# Varying an antibody Fv against a Ruminococcus DUF1934 protein

The target was a DUF1934 domain-containing protein from Ruminococcus, possibly a single domain of it. Its site consisted of strands rich in hydrophobic side chains, bordered by loops and a short helical stretch.

Target sequence: MESVLITMKTRQITPDGDEETELMTTGTCEMRDDTLQLSYEDTDATGFAGSTTTIQVANESLVTILRTGTANSNLTLETGRKHFCLYQTPYGAMTIGVQAKRLLCELEESSGSVEMEYIIDMNANFLSENTITIHWKRQEPQENTKGTK

Starting Fv: VH: EVQLVESGGGLVQPGGSLRLSCAASGFTLSNHFMNWVRQAPGKGLEWVGEILDIYMDGTTHYAESVKGRFTISRDDSKNSLYLQMNSLKTEDTAVYYCARDNLKYNILFGPRLGIGPWGQGTTVTVSS VL: DIVMTQTPLSLSVTPGQPASISCKSSQSVIFQGSRNYLNWVLQKPGQSPQRLIYEASNRASGVPDRFSGSGSGTDFTLKISRVEAEDVGVYYCMQDLTGHTFGQGTKLEIK

Structure prediction before any mutation:
């Protein structure tokens, strides 16, 4: 388990235009049974303070995103197959469909990246086309910093 | 491009009725939460009501000041939102705006919601 | 119902100076974790309202970075780091957690 700096970049294409979001945080990275695992504490900036998010890359066709704590969710991105995620909102529960178009994982000695390209819909009605790039790199020999966005 | 255009405002007597329309373009109206907001002359913004998206069964909610008199509906084939106003009172005199709730999904950061974009408004005058 | 209270109701600012607007809700506007259902809306003279800030601290597309929102729960603040002539108008906070309610508005004017 290594301390890493994680950079997450998101791009979302909607009828209102394109939006990009970037977040940097510190977390941990490890390999378990040939599965990459990234973990970080959620903050007010992520909207889920009091939770931990874990991203597991099983291979270049399957990624899971697990959140536990004050918010709980489990989302699977798989190329060629749609998965569903339930989100709670003040207006009720919303079920979204997520279909990965492309998943790419690149590992290097002290860094790595995961790129996810996917479509979000609701009852087969298109909502957005999305890209997420997660890049991580080994932190230098300092303890975990609390410099979350 | 996303546009909202209100129409149907006018002069009406107390106790009368009007139907306002909001034509939407650049998005599918039924996939979004939609609002009516009004502004009396020289006053602040006042929420009138909402209609939720098709996934929430088009559920409507109203401000107490208009409940029972106003009805929000939509017509998916015309991509249009409506406000039926009955038993109008002089205090209903206002500019009426339609506004979309801007729901966005991000699998890392979850759903985000914020009001806007807004239309340009249509004026309702309730006077003898 | 959740009541939104803004202070001040009127603000006169010299260009280039900061401005700060407070909004208090009668109940918490948090849903699950730290998600605050609190918006800031600007209405410039003679125009329809426009979005400024959503979920307490997120700038809407096209909003300059001199605008910032902060706060949580029941207490919120909109700050303008350096007021410009184009910032004149009425600023509203609005909660969308349960029902929808606006604050009274804060009129910002240039001295």
């Amino acid at each position: 388990m290594e301390s890493v700096l994680i950079t997450m970049k998101t791009r979302q294409i909607t009828p209102d235009g394109d939006e990009e979001t970037e977040l940097m945080t510190t977390g941990t990275c490890e390999m378990r049974d040939d599965t990459l695992q990234l973990s970080y504490e959620d903050t007010d900036a992520t909207g889920f303070a009091g939770s931990t998010t874990t991203i597991q890359v099983a291979n270049e066709s399957l990624v899971t995103i697990l959140r536990t704590g004050t918010a709980n969710s489990n989302l699977t991105l798989e190329t060629g197959r749609k998965h569903f995620c339930l989100y709670q909102t003040p207006y009720g529960a919303m079920t979204i469909g997520v279909q990965a178009k492309r998943l790419l994982c690149e590992l290097e000695e002290s860094s790595g990246s995961v790129e996810m390209e996917y479509i979000i819909d609701m009852n087969a009605n298109f909502l957005s086309e999305n890209t997420i790039t997660i890049h991580w790199k080994r932190q230098e020999p300092q303890e975990n910093t609390k410099g979350t966005k | 491009e996303v546009q909202l255009v209100e129409s149907g405002g006018g002069l009406v007597q107390p106790g009368g009725s009007l139907r306002l329309s909001c034509a939407a373009s650049g998005f599918t109206l039924s996939n979004h939460f939609m609002n009516w907001v009004r502004q009396a002359p020289g006053k602040g913004l006042e929420w009138v009501g909402e209609i939720l998206d098709i996934y929430m069964d088009g559920t409507t909610h109203y401000a107490e000041s208009v409940k029972g008199r106003f009805t929000i509906s939509r017509d998916d084939s015309k991509n249009s939102l409506y406000l039926q106003m009955n038993s109008l009172k002089t205090e209903d005199t206002a500019v009426y705006y339609c506004a979309r709730d801007n729901l966005k999904y991000n699998i890392l950061f979850g759903p985000r919601l914020g009001i806007g974009p807004w239309g340009q408004g249509t004026t309702v005058t309730v006077s003898s | 119902d959740i009541v939104m209270t803004q202070t001040p109701l009127s603000l006169s600012v010299t260009p280039g100076q900061p401005a700060s607007i407070s909004c208090k809700s009668s109940q918490s506007v948090i849903f699950q974790g730290s998600r605050n259902y609190l918006n800031w809306v600007l209405q410039k003279p003679g125009q329809s309202p426009q979005r400024l800030i959503y979920e307490a601290s997120n700038r809407a597309s096209g909003v300059p970075d001199r605008f910032s929102g902060s706060g949580s729960g029941t207490d919120f603040t909109l700050k303008i780091s350096r007021v410009e002539a184009e910032d004149v108008g009425v600023y509203y906070c609005m909660q969308d957690l349960t029902g929808h309610t606006f604050g009274q508005g804060t009129k910002l004017e240039i001295k």

All structures and binding outcomes here were computed, and none of these antibodies was made or assayed. Each trial modified the current lead, meaning the best design so far, and was compared with it. Binder residues carry a VH or VL label, unlabelled residues belong to the target, and numbering is sequential along each chain.

## CDR-H3 and the light-chain loops

Trial 1 combined VH Y105S and VL Y37V. VH Tyr105 had rested against Tyr87, Met94, Ile96, Ile120 and Leu127, with its backbone hydrogen-bonded to Gln12, while VL Tyr37 had covered Pro90. Predicted binding was far weaker. No reliable pose emerged, plausibly because removing both rings stripped away too much packing surface.

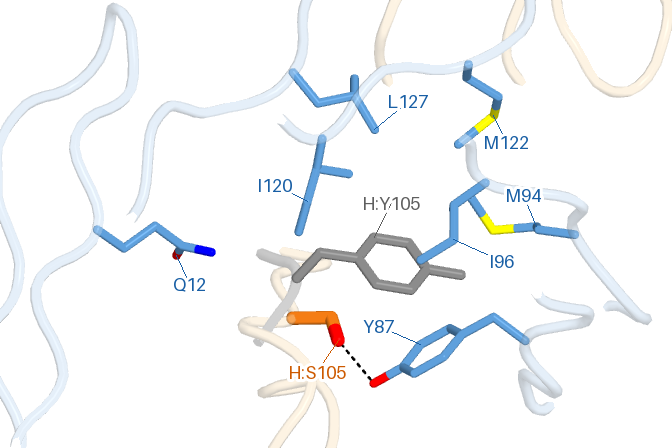
VH Y105S, with the old side chain gray, the new one orange, and target residues including Tyr87, Met94 and Leu127 blue. Dashes in these pictures mark polar contacts in a single prediction; a bond that most other predictions lack is treated as absent in the text.

Trial 2 made VH F33N, G110A and P111Y. VH Phe33 had contacted Tyr91, VH Gly110 had grazed Phe48 and Tyr87, and VH Pro111 had leaned on Tyr87 and Thr89. The variant scored far below the current lead and could not be placed with confidence. Lost aromatic packing or a distorted CDR-H3 could have been responsible.

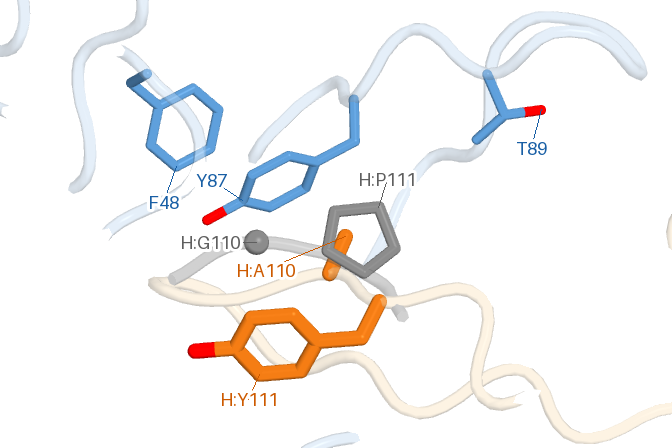
VH P111Y and G110A, overlaid on the earlier pose beside Phe48, Tyr87 and Thr89.

Trial 3 introduced VH R112N with VL F31S and S61Q. VL Phe31 had lain along Gln88, Thr89 and Pro90, whereas VL Ser61 had only brushed Glu19 and VH Arg112 had lacked a consistent partner. This was a much poorer predicted binder, with an uncertain pose. Losing the phenylalanine was a likely cause, although it was not isolated.

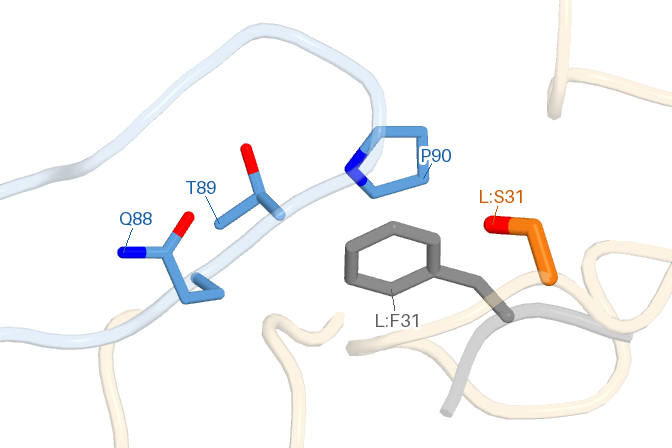
VL F31S, overlaid on the earlier pose beside Gln88, Thr89 and Pro90.

Trial 4 joined VH F109V to VL F31R and G33L. VH Phe109 had sat against Thr10, Thr21, Leu23 and Thr46, VL Phe31 along Gln88 to Pro90, and VL Gly33 marginally near Ala49 and Thr70. The design underperformed in silico. The leucine reached Phe48, but valine and arginine made only glancing contacts, and VH Ile107 lost Ile65 and Leu77. Neither replacement seemed to supply the broad face of a phenyl ring.

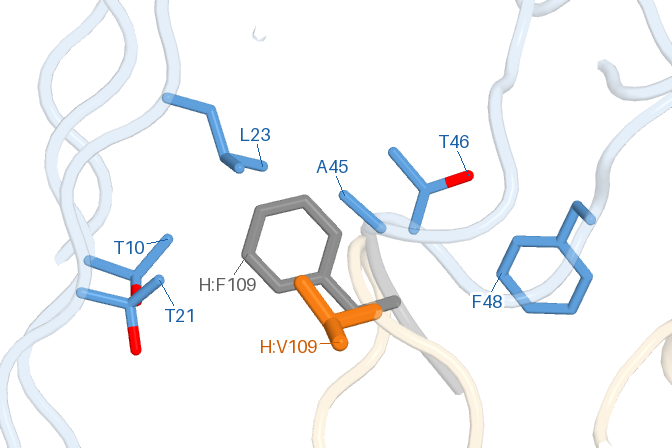
VH F109V among Thr10, Thr21, Leu23 and Thr46.

Trial 5 was a single change in CDR-L3, VL D96V, where the aspartate's backbone had hydrogen-bonded to Tyr91. It came out ahead in the prediction and was carried forward. Valine kept that bond, and VL Ser34 gained a backbone hydrogen bond with Gly47. Removing a charge near the interface may have lowered the cost of shedding water, though the local contacts offered no explanation.

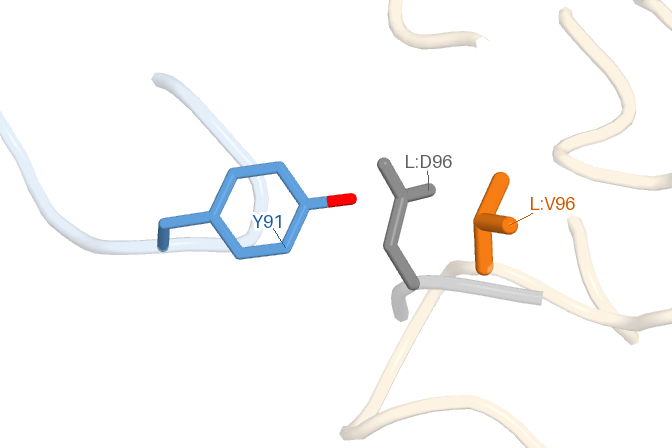
VL D96V next to Tyr91.

Trial 6 made VH N106D and L108I plus VL S34G. VH Asn106 had hydrogen-bonded to Thr10 and Tyr87, and VL Ser34 to Gly47 and Ala49. VH Leu108 had touched Met8, Ile65 and Ile132, with a backbone bond to Arg67. Predicted binding weakened. Aspartate kept Thr10 but not Tyr87, isoleucine lost Ile65, and glycine held no lasting contact, so several small losses may have added up.

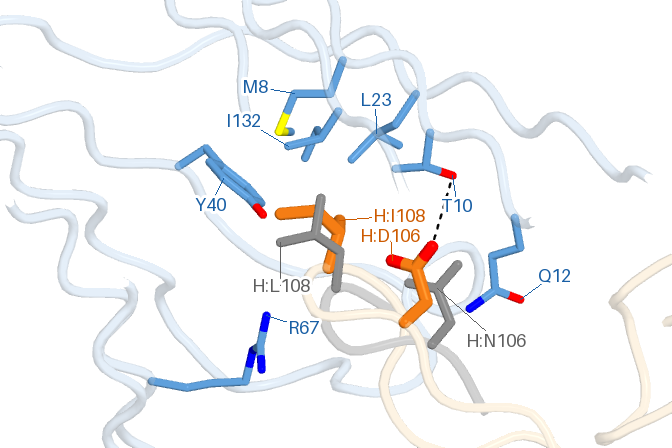
VH L108I and N106D with Met8, Thr10, Arg67 and Ile132.

## CDR-H1, CDR-H2 and the rim of the site

Trial 7 tested VH M56L alone, replacing a methionine that had spanned Tyr91, Gly92 and Met94. It scored below the current lead. Leucine retained only Met94, and VL Arg35 lost Gly47. The shorter, branched side chain apparently fitted less well in this background.

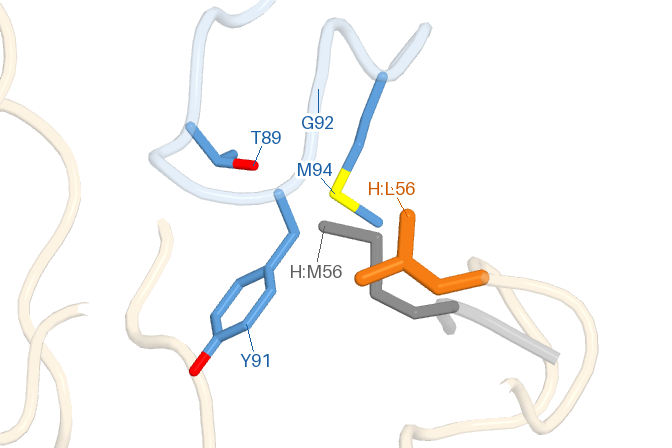
VH M56L beside Tyr91, Gly92 and Met94.

Trial 8 combined VH M56L with VH S30R and N106G. The methionine had contacted Tyr91, Gly92 and Met94, the asparagine Thr10 and Tyr87, and the serine nothing consistently. This combination outperformed the current lead in silico, and all three changes were kept.

Leucine now preserved the methionine's contacts, glycine retained the backbone bond to Tyr87, and arginine found no steady partner. VH Thr28, Ile54 and Tyr55 gained interactions with Asp16, Asn125 and Asn123, respectively, while VH Leu108 and VL Ser34 lost hydrogen bonds. Since leucine alone had fallen behind, one or both companion changes probably helped, perhaps by letting the loops settle differently.

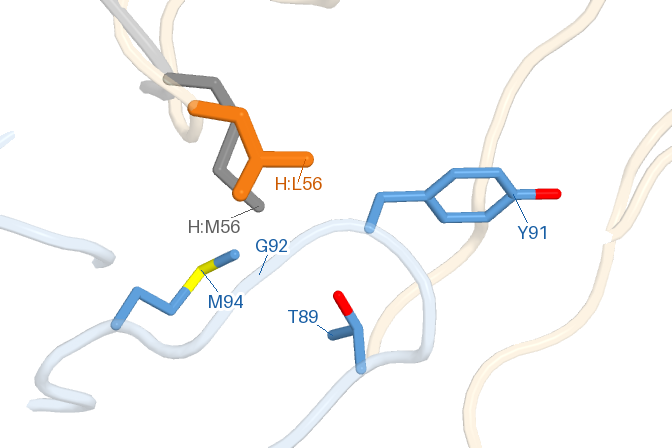
VH M56L in the combined variant, with Thr89, Tyr91, Gly92 and Met94.

Trial 9 paired VH N31R with VL Y37F. The asparagine had only skimmed Pro15 and Asp16, and the tyrosine had rested on Pro90. The result was a better predicted binder and became the current lead. Arginine packed against Pro15, formed a salt bridge with Asp16 and hydrogen-bonded to the Leu127 backbone. Phenylalanine kept Pro90, while Tyr91 gained VH Glu50 and His61 as partners and lost VH Leu103 and its bond to VL Val96. Arginine's reach and charge plausibly suited this acidic edge, but neither change was tried alone.

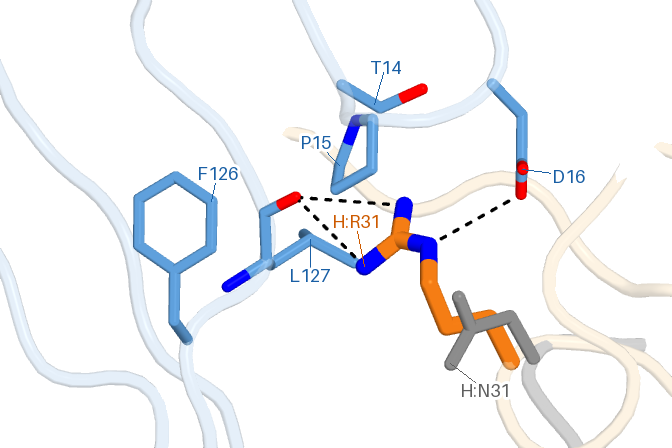
VH N31R near Pro15, Asp16 and Leu127.

Trial 10 made VH Y55L with VL S34T and R35G. VH Tyr55 had engaged Met122, Asn123 and Asn125 through Leu127. VL Ser34 had touched Asp44, and VL Arg35 had reached Ala45 and Gly47. The variant came out behind in the prediction. Leucine kept only Met122 and Asn125, glycine scarcely met Gly47, and VH Arg31 lost its salt bridge. Threonine's new contacts along Gly47 to Ala49 apparently could not compensate.

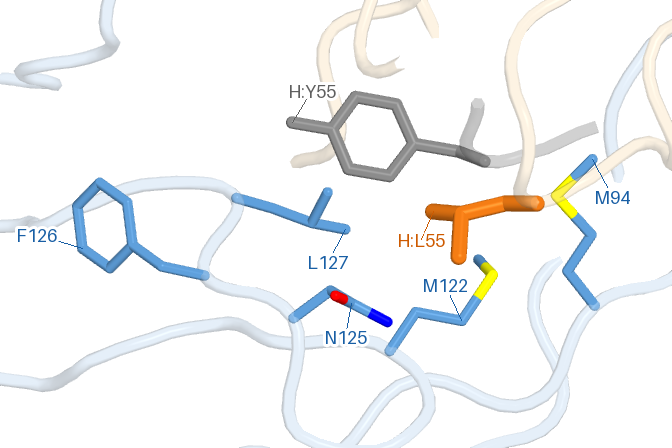
VH Y55L beside Met122, Asn125, Phe126 and Leu127.

## Around Tyr87 and the flanking contacts

Trial 11 introduced VH R31N, G106D and P111V. Arginine had engaged Pro15, Asp16 and Leu127, while glycine and proline had both contacted Tyr87. Predicted binding was weaker. Aspartate kept the backbone bond to Tyr87 and valine contacted Tyr87 and Thr89, but asparagine hardly reached Pro15 and Asp16. The missing salt bridge was a plausible cause, alongside shifted CDR-H3 packing.

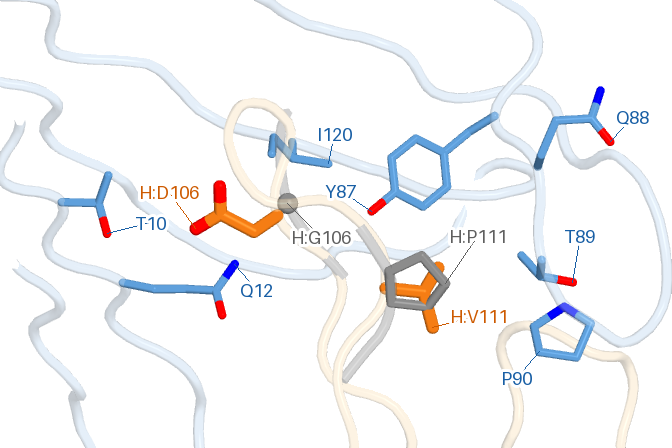
VH P111V and G106D with Thr10, Tyr87 and Thr89.

Trial 12 combined VH Y55I and R112T with VL F31W. VH Tyr55 had covered the Met122 to Leu127 region, and VL Phe31 had lined Gln88 to Pro90. In the current lead, VH Arg112 had formed a salt bridge with Glu19 and a hydrogen bond with Thr21. The design underperformed by a wide margin in silico. Tryptophan preserved the ring contacts, but isoleucine held only Met122 and Asn125, and threonine had no regular partner. The VH losses looked the likelier cause, though tryptophan's bulk could have contributed.

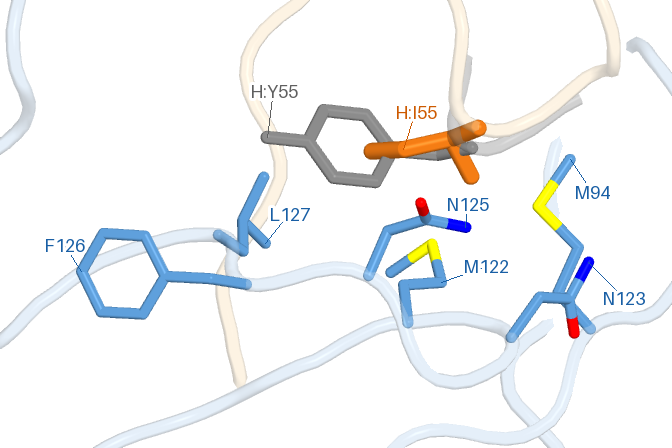
VH Y55I near Met122, Asn123, Asn125 and Phe126.

Trial 13 made only VH G110V, at a glycine joined to Thr46 by a hydrogen bond between backbones. It was a poorer predicted binder. Valine kept the bond and added packing with Gly47 and Phe48, yet VH Glu50, Lys104 and Ile107 lost packing with Tyr91, Glu19 and Leu77, respectively. Making room for a branched side chain may have displaced more useful contacts.

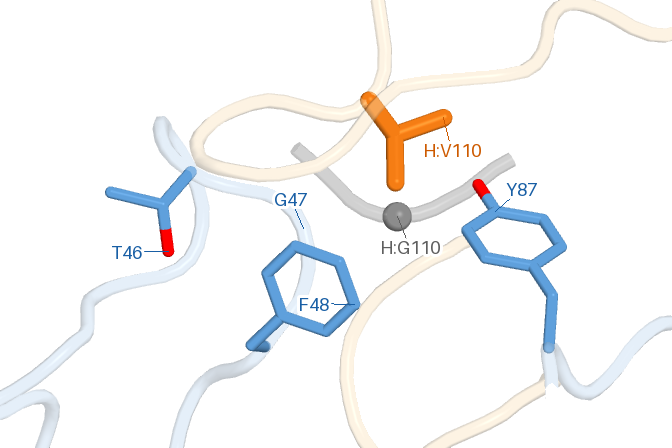
VH G110V beside Thr46, Gly47, Phe48 and Tyr87.

Trial 14 paired VH R31N and F33N, replacing the arginine at Pro15, Asp16 and Leu127 and the ring against Tyr91. It scored below the current lead. VH Asn31 made no persistent contact, VH Asn33 merely grazed Tyr91, and VH Glu50 and His61 also let go of that tyrosine. Both small polar replacements probably lacked the reach to hold these target loops.

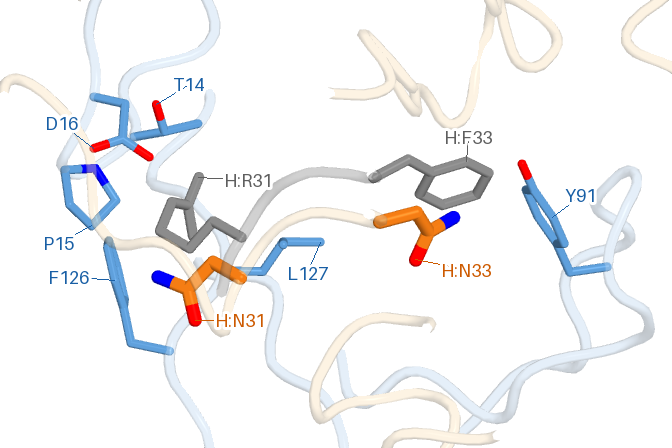
VH R31N and F33N with Pro15, Asp16, Tyr91 and Leu127.

## The whole interface

The best design overall came from trial 9. It carried VH S30R, N31R, M56L and N106G with VL Y37F and D96V, and its predicted binding was far stronger than that of the starting Fv.

Final Fv: VH: EVQLVESGGGLVQPGGSLRLSCAASGFTLRRHFMNWVRQAPGKGLEWVGEILDIYLDGTTHYAESVKGRFTISRDDSKNSLYLQMNSLKTEDTAVYYCARDNLKYGILFGPRLGIGPWGQGTTVTVSS VL: DIVMTQTPLSLSVTPGQPASISCKSSQSVIFQGSRNFLNWVLQKPGQSPQRLIYEASNRASGVPDRFSGSGSGTDFTLKISRVEAEDVGVYYCMQVLTGHTFGQGTKLEIK

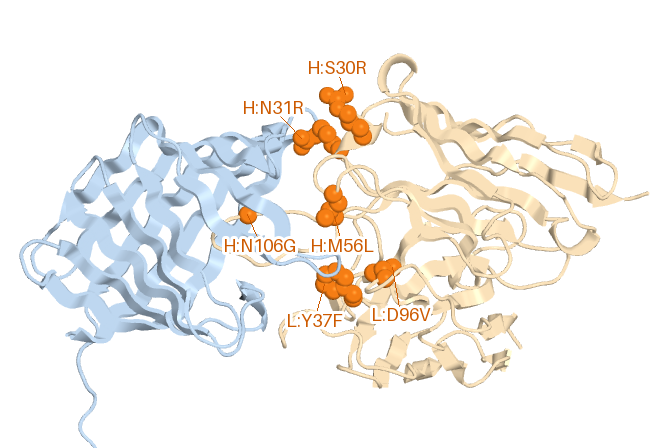
The final complex, with the target pale blue, the binder pale orange and side chains differing from the start as orange spheres.

The predictions favored a hydrophobic CDR-H3 across the target's strands, with aromatic rings at VH 105 and 109 and aliphatic side chains at VH 107 and 108. Glycine suited VH 110, and the best design also had glycine at VH 106 and proline at VH 111.

Around that core, the favored designs placed rings at VH 33, VL 31 and VL 37 against the Gln88 to Tyr91 stretch, tyrosine at VH 55 against the Met122 to Leu127 region, and valine rather than aspartate at VL 96. Long positive side chains met the acidic edge, with VH Arg31 at Asp16 and VH Lys104 and Arg112 at Glu19.

The predictions argued against swapping interface rings for nonaromatic residues, removing the salt-bridging arginines or adding bulk at VH 110, although most of that evidence came from grouped changes.